# How a nanobody meets the helices of an HPt domain

The starting design is a 126-residue nanobody that lays its CDR2 and CDR3 loops against a helical face of its target, a *Sphingomonas* protein containing a histidine-containing phosphotransfer (HPt) domain. Every structure and binding outcome here is a computational prediction, and none comes from an assay.

Target: MRNETGLQFRLAQAKEACIERMQGTADWLIATDPSDRDALRQCGHRLVGTLGSFGFGDAARMASALERACDAEPEQVRLAALTLAETLRTLPR

Starting nanobody: QVQLVESGGGPVEAGGSLRLSCAASGRTASRYNFAWFRQAPGKEREFLSVLFASLRPVSIADSVKGRFTMSRDPAKITVYLQMNGLKPEDTAVYYCAAIPQGQVVYANSNSDLYDWGQGTQVTVSS

Here is the predicted structure of the unmutated complex.
Amino acid sequence: MRNETGLQFRLAQAKEACIERMQGTADWLIATDPSDRDALRQCGHRLVGTLGSFGFGDAARMASALERACDAEPEQVRLAALTLAETLRTLPR
Amino acid sequence: QVQLVESGGGPVEAGGSLRLSCAASGRTASRYNFAWFRQAPGKEREFLSVLFASLRPVSIADSVKGRFTMSRDPAKITVYLQMNGLKPEDTAVYYCAAIPQGQVVYANSNSDLYDWGQGTQVTVSS
């Protein structure tokens, strides 16, 4: 016998926990100096998978853009980090 | 599909001030981040500033840092660029851009993904 109601409840809890963690990540992105390229690249790389797993496609694209931007001009690195932070603040619950 | 109307440009003497306005209208104008760019004669369009609505941070170009300030009036869906200490090298057409909140904000002038206003001319005389 499958317990689909229990599974759906656990998946919803995991999604909500992800959204809560992403608020802290958004704060970190806003505060982080664009010269910290390795930390920002790692953040972007890790978040692409996590955000994609929960169906946050727009946010996953922003995380990918941050990862790629870390080899670009510092102004673009800053913009990519802030764009990702904005998207994390508005994840659909 | 947001419509943008810039205003507030004109001639001004060096050291002077201007405030540019960008009035946004459209069905979901509140779901956009807004940016200012400028284009001087013979140059590529230059990023100046962006205001992220939900974060309230402003990212602003080094060339105008300390002199230009971007702000927003949410009641009117209007963004502003306050320009102080104007110099002749600030002479340009100033453009407002609307960027959907689900899109990357790029500093380069080549984004076809933005909605652009018509521009407003600022001319700074010495």
């Amino acid at each position: 016998m499958r317990n689909e109601t229990g599974l759906q409840f656990r998946l919803a809890q995991a999604k909500e926990a992800c959204i809560e963690r992403m608020q802290g990540t958004a704060d970190w992105l806003i505060a982080t100096d664009p010269s910290d390229r390795d930390a920002l690249r790692q953040c972007g790389h890790r978040l692409v998978g996590t955000l994609g797993s929960f169906g946050f496609g727009d946010a996953a694209r922003m995380a990918s853009a941050l990862e790629r931007a870390c080899d670009a001009e510092p102004e673009q690195v800053r913009l990519a980090a802030l764009t990702l932070a904005e998207t994390l603040r508005t994840l659909p619950r | 599909q947001v419509q943008l109307v810039e205003s507030g440009g004109g001639p001004v003497e060096a050291g002077g001030s201007l405030r540019l306005s960008c009035a946004a209208s459209g069905r979901t104008a509140s779901r956009y981040n807004f940016a200012w760019f400028r284009q001087a004669p013979g140059k590529e369009r230059e990023f100046l500033s962006v205001l992220f609505a939900s974060l309230r941070p402003v990212s602003i170009a080094d060339s105008v840092k300390g002199r230009f300030t971007m702000s927003r009036d949410p009641a009117k869906i209007t963004v502003y660029l306050q320009m102080n200490g104007l110099k002749p090298e600030d002479t340009a057409v100033y453009y407002c851009a609307a960027i959907p909140q689900g899109q990357v904000v790029y500093a380069n002038s080549n984004s076809d993904l933005y909605d652009w206003g018509q521009g407003t001319q600022v001319t700074v005389s010495s």

Numbering runs sequentially along each chain, without an antibody scheme. In CDR2, Phe52 rests on the target's Leu82, Thr83 and Glu86, and Ser54 hydrogen-bonds to that glutamate. The binder's Leu55 nestles among target residues Ile30, Leu82, Ala85, Glu86 and Arg89.

In CDR3, Val104 covers the target's Met62 and Ala65, while the backbones of Val105 and Ala107 hydrogen-bond to its Gln76. Framework residue Phe47 leans on the target's Glu75 and Leu79. Each variant is made from the best design so far, called the parent.

## CDR3 along the helical face

Does predicted binding survive isoleucine in place of Val105? Yes, essentially intact, and a tie leaves the parent in place. Isoleucine keeps the contact with the target's Leu79 and the backbone bond to Gln76, but loses the one to Thr83. The binder's Phe47 and Leu55 also give up some packing.

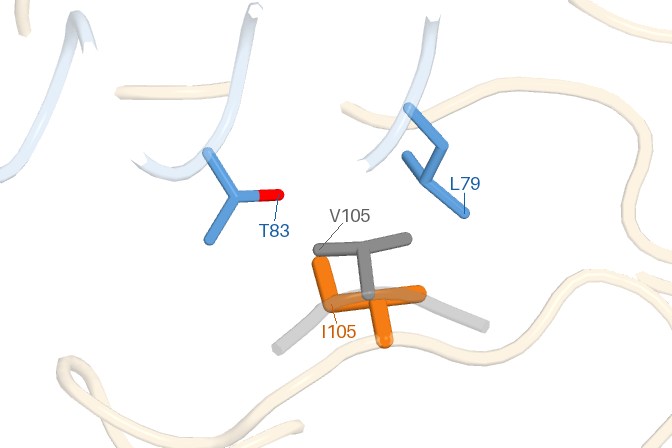
Isoleucine in place of Val105 near target Leu79 and Thr83, with the old side chain gray, the new one orange and target residues blue. These views use one predicted model apiece and draw its polar contacts as dashes; the text goes by what most predictions agree on, which may be fewer bonds.

Would tyrosine in place of Gly102, with phenylalanine in place of Ala107, give a better binder? No, the prediction is an equivalent one. Tyrosine reaches the target's Asp58 and Thr87, and phenylalanine adds contact with its Leu79, while binder Val105 loses its bond to target Thr83. Covering more surface does not automatically help.

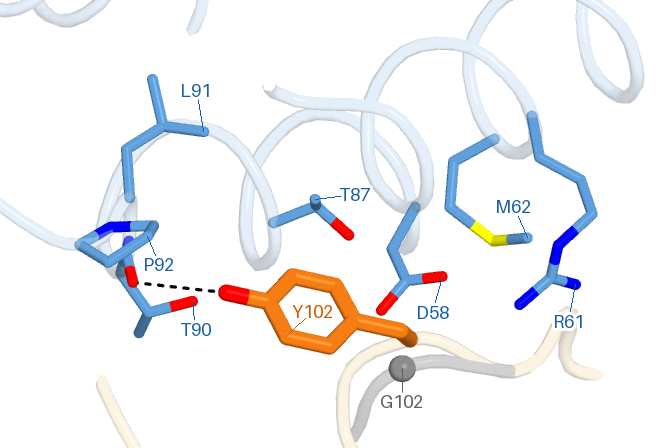
Tyrosine in place of Gly102, with target residues including Asp58, Met62 and Thr87.

Does valine in place of Gln103, with phenylalanine in place of Val104, retain, exceed or fall short of the parent's predicted binding? It retains it. Position 103 still only grazes the target. The ring at 104 adds target Ala80 to the Met62 and Ala65 contacts, but a hydrogen bond and some packing are lost elsewhere as another bond forms.

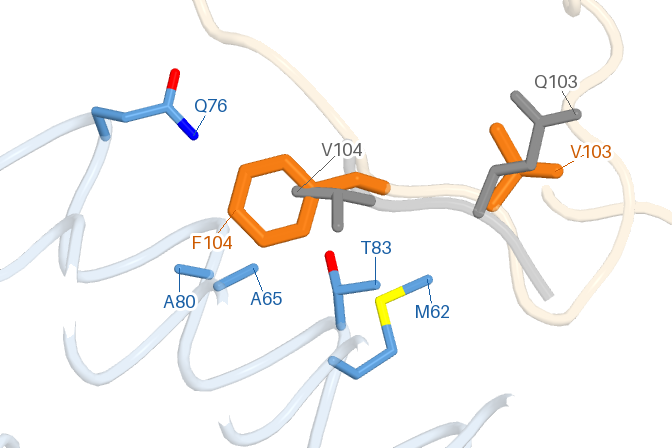
Valine in place of Gln103 and phenylalanine in place of Val104, near target Met62, Ala65 and Ala80.

## CDR2 and the patch around the target's Leu82

Which is predicted to bind more tightly, the parent or a variant with leucine in place of Phe52 and phenylalanine in place of Gln101? The parent, by a wide margin. The variant has no reliable modelled position on the target. Losing the ring over the target's Leu82 may matter, but so may adding one where glutamine only brushed its Glu86 and Thr87.

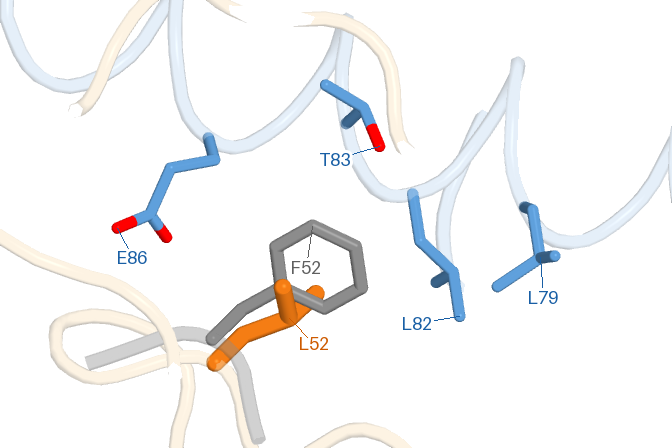
Leucine in place of Phe52, with target Leu79, Leu82, Thr83 and Glu86.

Does modelled binding survive glutamate in place of Phe52? No, it weakens sharply, and no convincing complex emerges. This lone mutation shows that position 52 matters. Glutamate probably both sacrifices hydrophobic packing and brings a negative charge close to the target's Glu86.

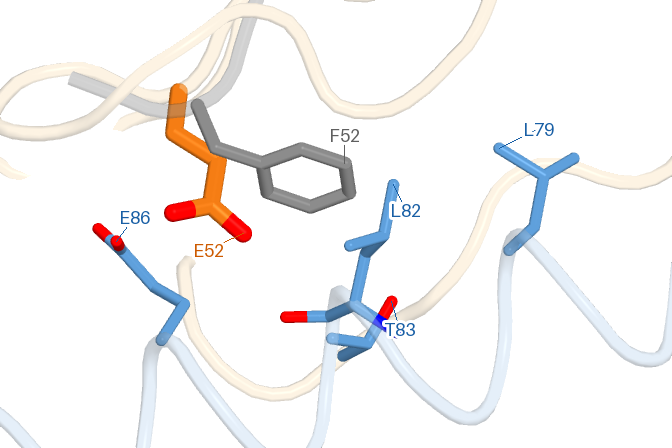
Glutamate in place of Phe52, overlaid on the parent's pose beside target Leu79, Leu82, Thr83 and Glu86.

Would glycine in place of both Leu55 and Val104 make a better binder? No, a far worse one is predicted, with its placement uncertain. Glycine has no side chain to fill either the patch around the target's Ile30 and Leu82 or the one at its Met62. Either loss could be responsible, as could floppier loops.

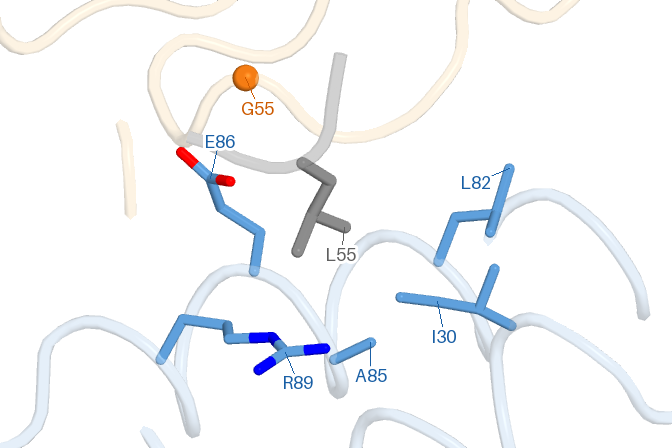
Glycine in place of Leu55, overlaid on the parent's pose among target Ile30, Leu82, Ala85, Glu86 and Arg89.

## The rim and the contacts it surrounds

Does aspartate in place of Asn108 match, beat or trail the parent's computed binding? It matches it. Asparagine only skims the target's Gln76 and aspartate makes no lasting contact, so there seems little to gain or lose.

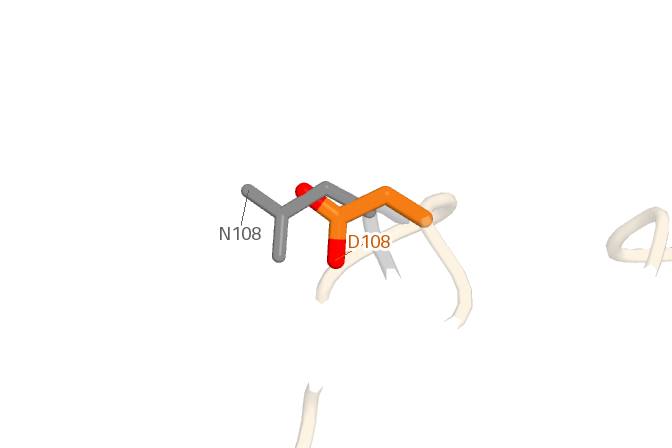
Aspartate in place of Asn108, with no target residue near enough to draw.

Which is expected to hold the target more tightly, the parent or a variant with phenylalanine in place of Leu55 and glutamate in place of Ala107? The parent is. Without a trustworthy structure for the variant, the cause is conjecture: the ring may crowd leucine's niche, or glutamate may repel the target's Glu75, which alanine rests against.

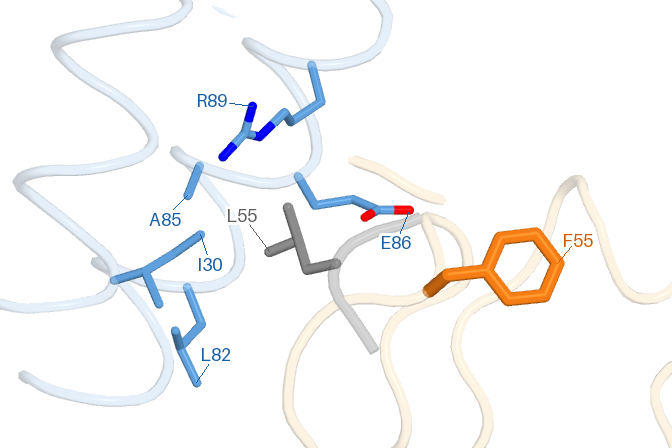
Phenylalanine in place of Leu55, overlaid on the parent's pose among target Ile30, Leu82, Ala85, Glu86 and Arg89.

Does predicted binding survive glutamate in place of Val50 together with tyrosine in place of Gly102? No, it falls steeply, and the variant cannot be placed with confidence. The same tyrosine is tolerated alongside Phe107, so suspicion falls on Glu50, which would put a charge near the target's oily Leu79.

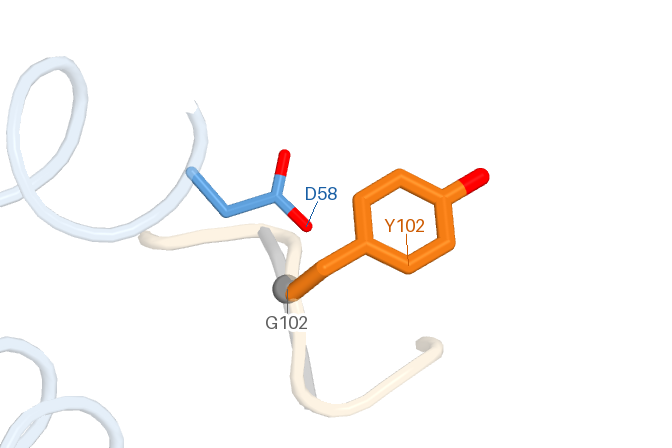
Tyrosine in place of Gly102, overlaid on the parent's pose near target Asp58.

Would glycine in place of Tyr106 yield a better binder? No, it is predicted to be worse. Tyrosine makes only glancing contact with the target's Gln76 and Leu79, yet without it the binder's Val105 loses its backbone bond to Gln76. New bonds to target Glu86 do not compensate. The tyrosine may help hold CDR3 in shape.

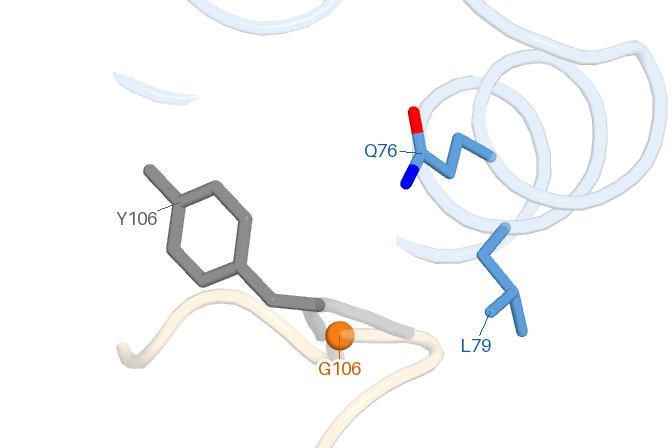
Glycine in place of Tyr106, with target Gln76 and Leu79.

Does glutamine in place of Asn33, with glycine in place of Ala107, retain, exceed or fall short of the parent's modelled binding? It falls far short, leaving no dependable pose. Glycine removes the methyl group that meets the target's Glu75, and the longer glutamine in CDR1 might fit poorly near its Glu86. Their effects cannot be separated.

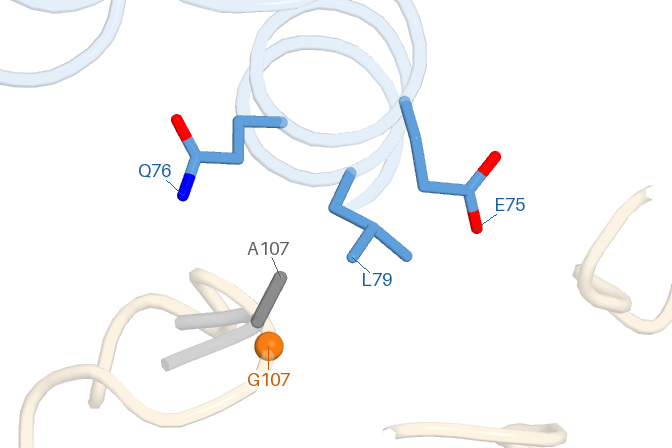
Glycine in place of Ala107, with target Glu75, Gln76 and Leu79.

Which is predicted to bind more tightly, the parent or a variant with histidine in place of Gly102? Neither, as they look equivalent. Where glycine hardly reaches the target, histidine touches its Asp58 and Thr87 and hydrogen-bonds to its Thr90. The contacts do not explain why this brings no gain.

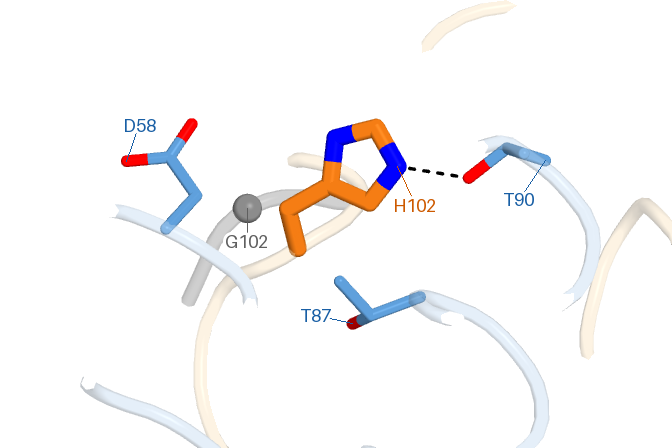
Histidine in place of Gly102, with target Asp58, Thr87 and Thr90.

## CDR3 between the target's Met62 and Gln76

Does predicted binding survive isoleucine in place of Val105 plus valine in place of Ala107? Yes, and it improves, so this variant replaces the starting design as parent. Val107 keeps alanine's contact with target Glu75 and its backbone bond to Gln76, and now also packs against Gln76. The binder's Ala53 gains a backbone bond to target Glu86.

Since Ile105 alone is neutral, the gain points to Val107, by itself or in partnership. A compact branched side chain may suit this spot.

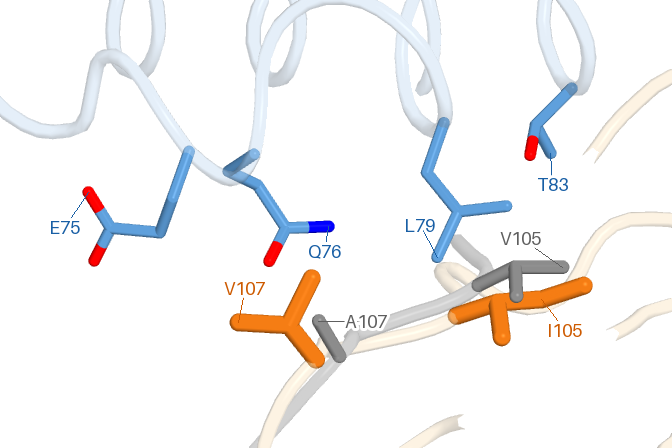
Isoleucine in place of Val105 and valine in place of Ala107, with target Glu75, Gln76, Leu79 and Thr83.

Would glycine in place of Phe52, with phenylalanine in place of Val104, give a better binder? No, the prediction is a worse one. Position 52 loses its packing on the target's Leu82, Thr83 and Glu86, although binder Val58 picks up the latter two. Phe104 trades target Met62 for Ala69, Gln76 and Ala80. Given the earlier tolerance of Phe104, the missing ring at 52 is the likelier cause.

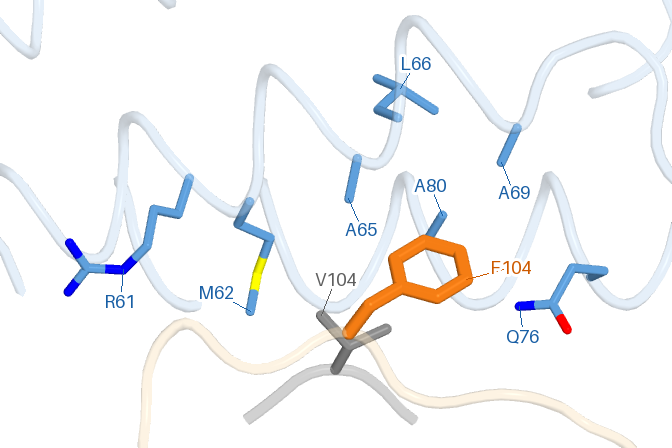
Phenylalanine in place of Val104, with target residues including Met62, Ala65, Ala69 and Ala80.

Does valine in place of Gln103, with proline in place of Val104, retain, exceed or fall short of the parent's computed binding? It exceeds it, and both mutations carry forward. The contacts offer no explanation: position 103 stays marginal, and proline covers the target's Met62 and Ala65 just as valine does. Proline restricts the backbone, so the pair may steady the loop.

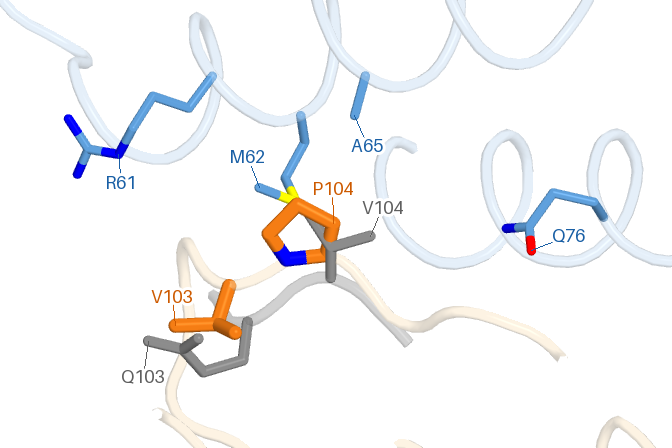
Valine in place of Gln103 and proline in place of Val104, with target Arg61, Met62, Ala65 and Gln76.

## CDR2 beside the target's Glu86

Which is predicted to bind more tightly, the parent or a variant with proline in place of Ala53? The variant, which becomes the parent. Proline has no backbone NH to donate, and alanine's bond to the target's Glu86 disappears, while binder Leu55 gains packing against target Leu82. A stiffer, better-seated loop may be worth more than that bond.

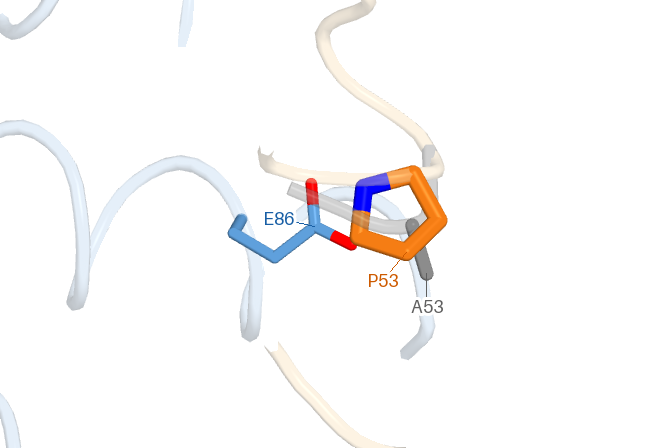
Proline in place of Ala53, beside target Glu86.

Does modelled binding survive threonine in place of Ser54 and leucine in place of Pro57? Yes, and it improves, so both are kept. Leucine reaches the target's Leu82 from a position that had no stable contact. Threonine stays against its Arg89 but gives up serine's hydrogen bonds to Glu86.

That target glutamate also loses a backbone bond from binder Leu55, while gaining a hydrogen bond from Asn33 and packing from Gln101. Leucine's new contact is a plausible benefit, but neither mutation is tested alone.

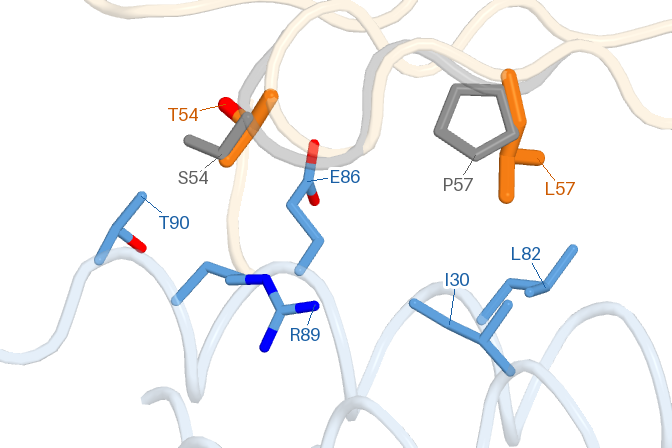
Threonine in place of Ser54 and leucine in place of Pro57, with target Ile30, Leu82, Glu86, Arg89 and Thr90.

## The interface as a whole

The best design carries Pro53, Thr54, Leu57, Val103, Pro104, Ile105 and Val107. It is predicted to bind far better than the start, with a confidently modelled interface.

Its sequence: QVQLVESGGGPVEAGGSLRLSCAASGRTASRYNFAWFRQAPGKEREFLSVLFPTLRLVSIADSVKGRFTMSRDPAKITVYLQMNGLKPEDTAVYYCAAIPQGVPIYVNSNSDLYDWGQGTQVTVSS

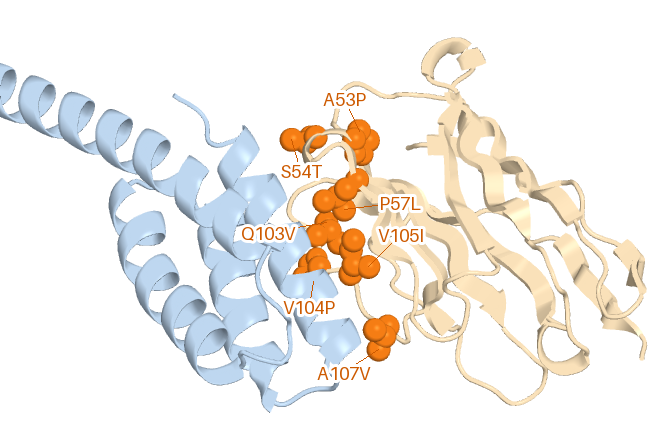
The whole complex, with the target pale blue, the binder pale orange and side chains that differ from the start as orange spheres.

The predictions favor hydrophobic cover around the target's Leu82, supplied by an aromatic ring at binder position 52 and leucines at 55 and 57. Around the target's Glu75, Gln76 and Leu79, they favor Phe47 and branched aliphatic side chains at 105 and 107, with the backbone bonds to Gln76 preserved. Loop shape appears to count too, with proline at 53, the Val103 and Pro104 pair, and Tyr106 left in place.

They disfavor glutamate at 52 and glycine at 106, and every other variant that introduces glutamate or glycine also fares worse, though always with a second mutation. Larger side chains at 102 add contacts without a predicted gain.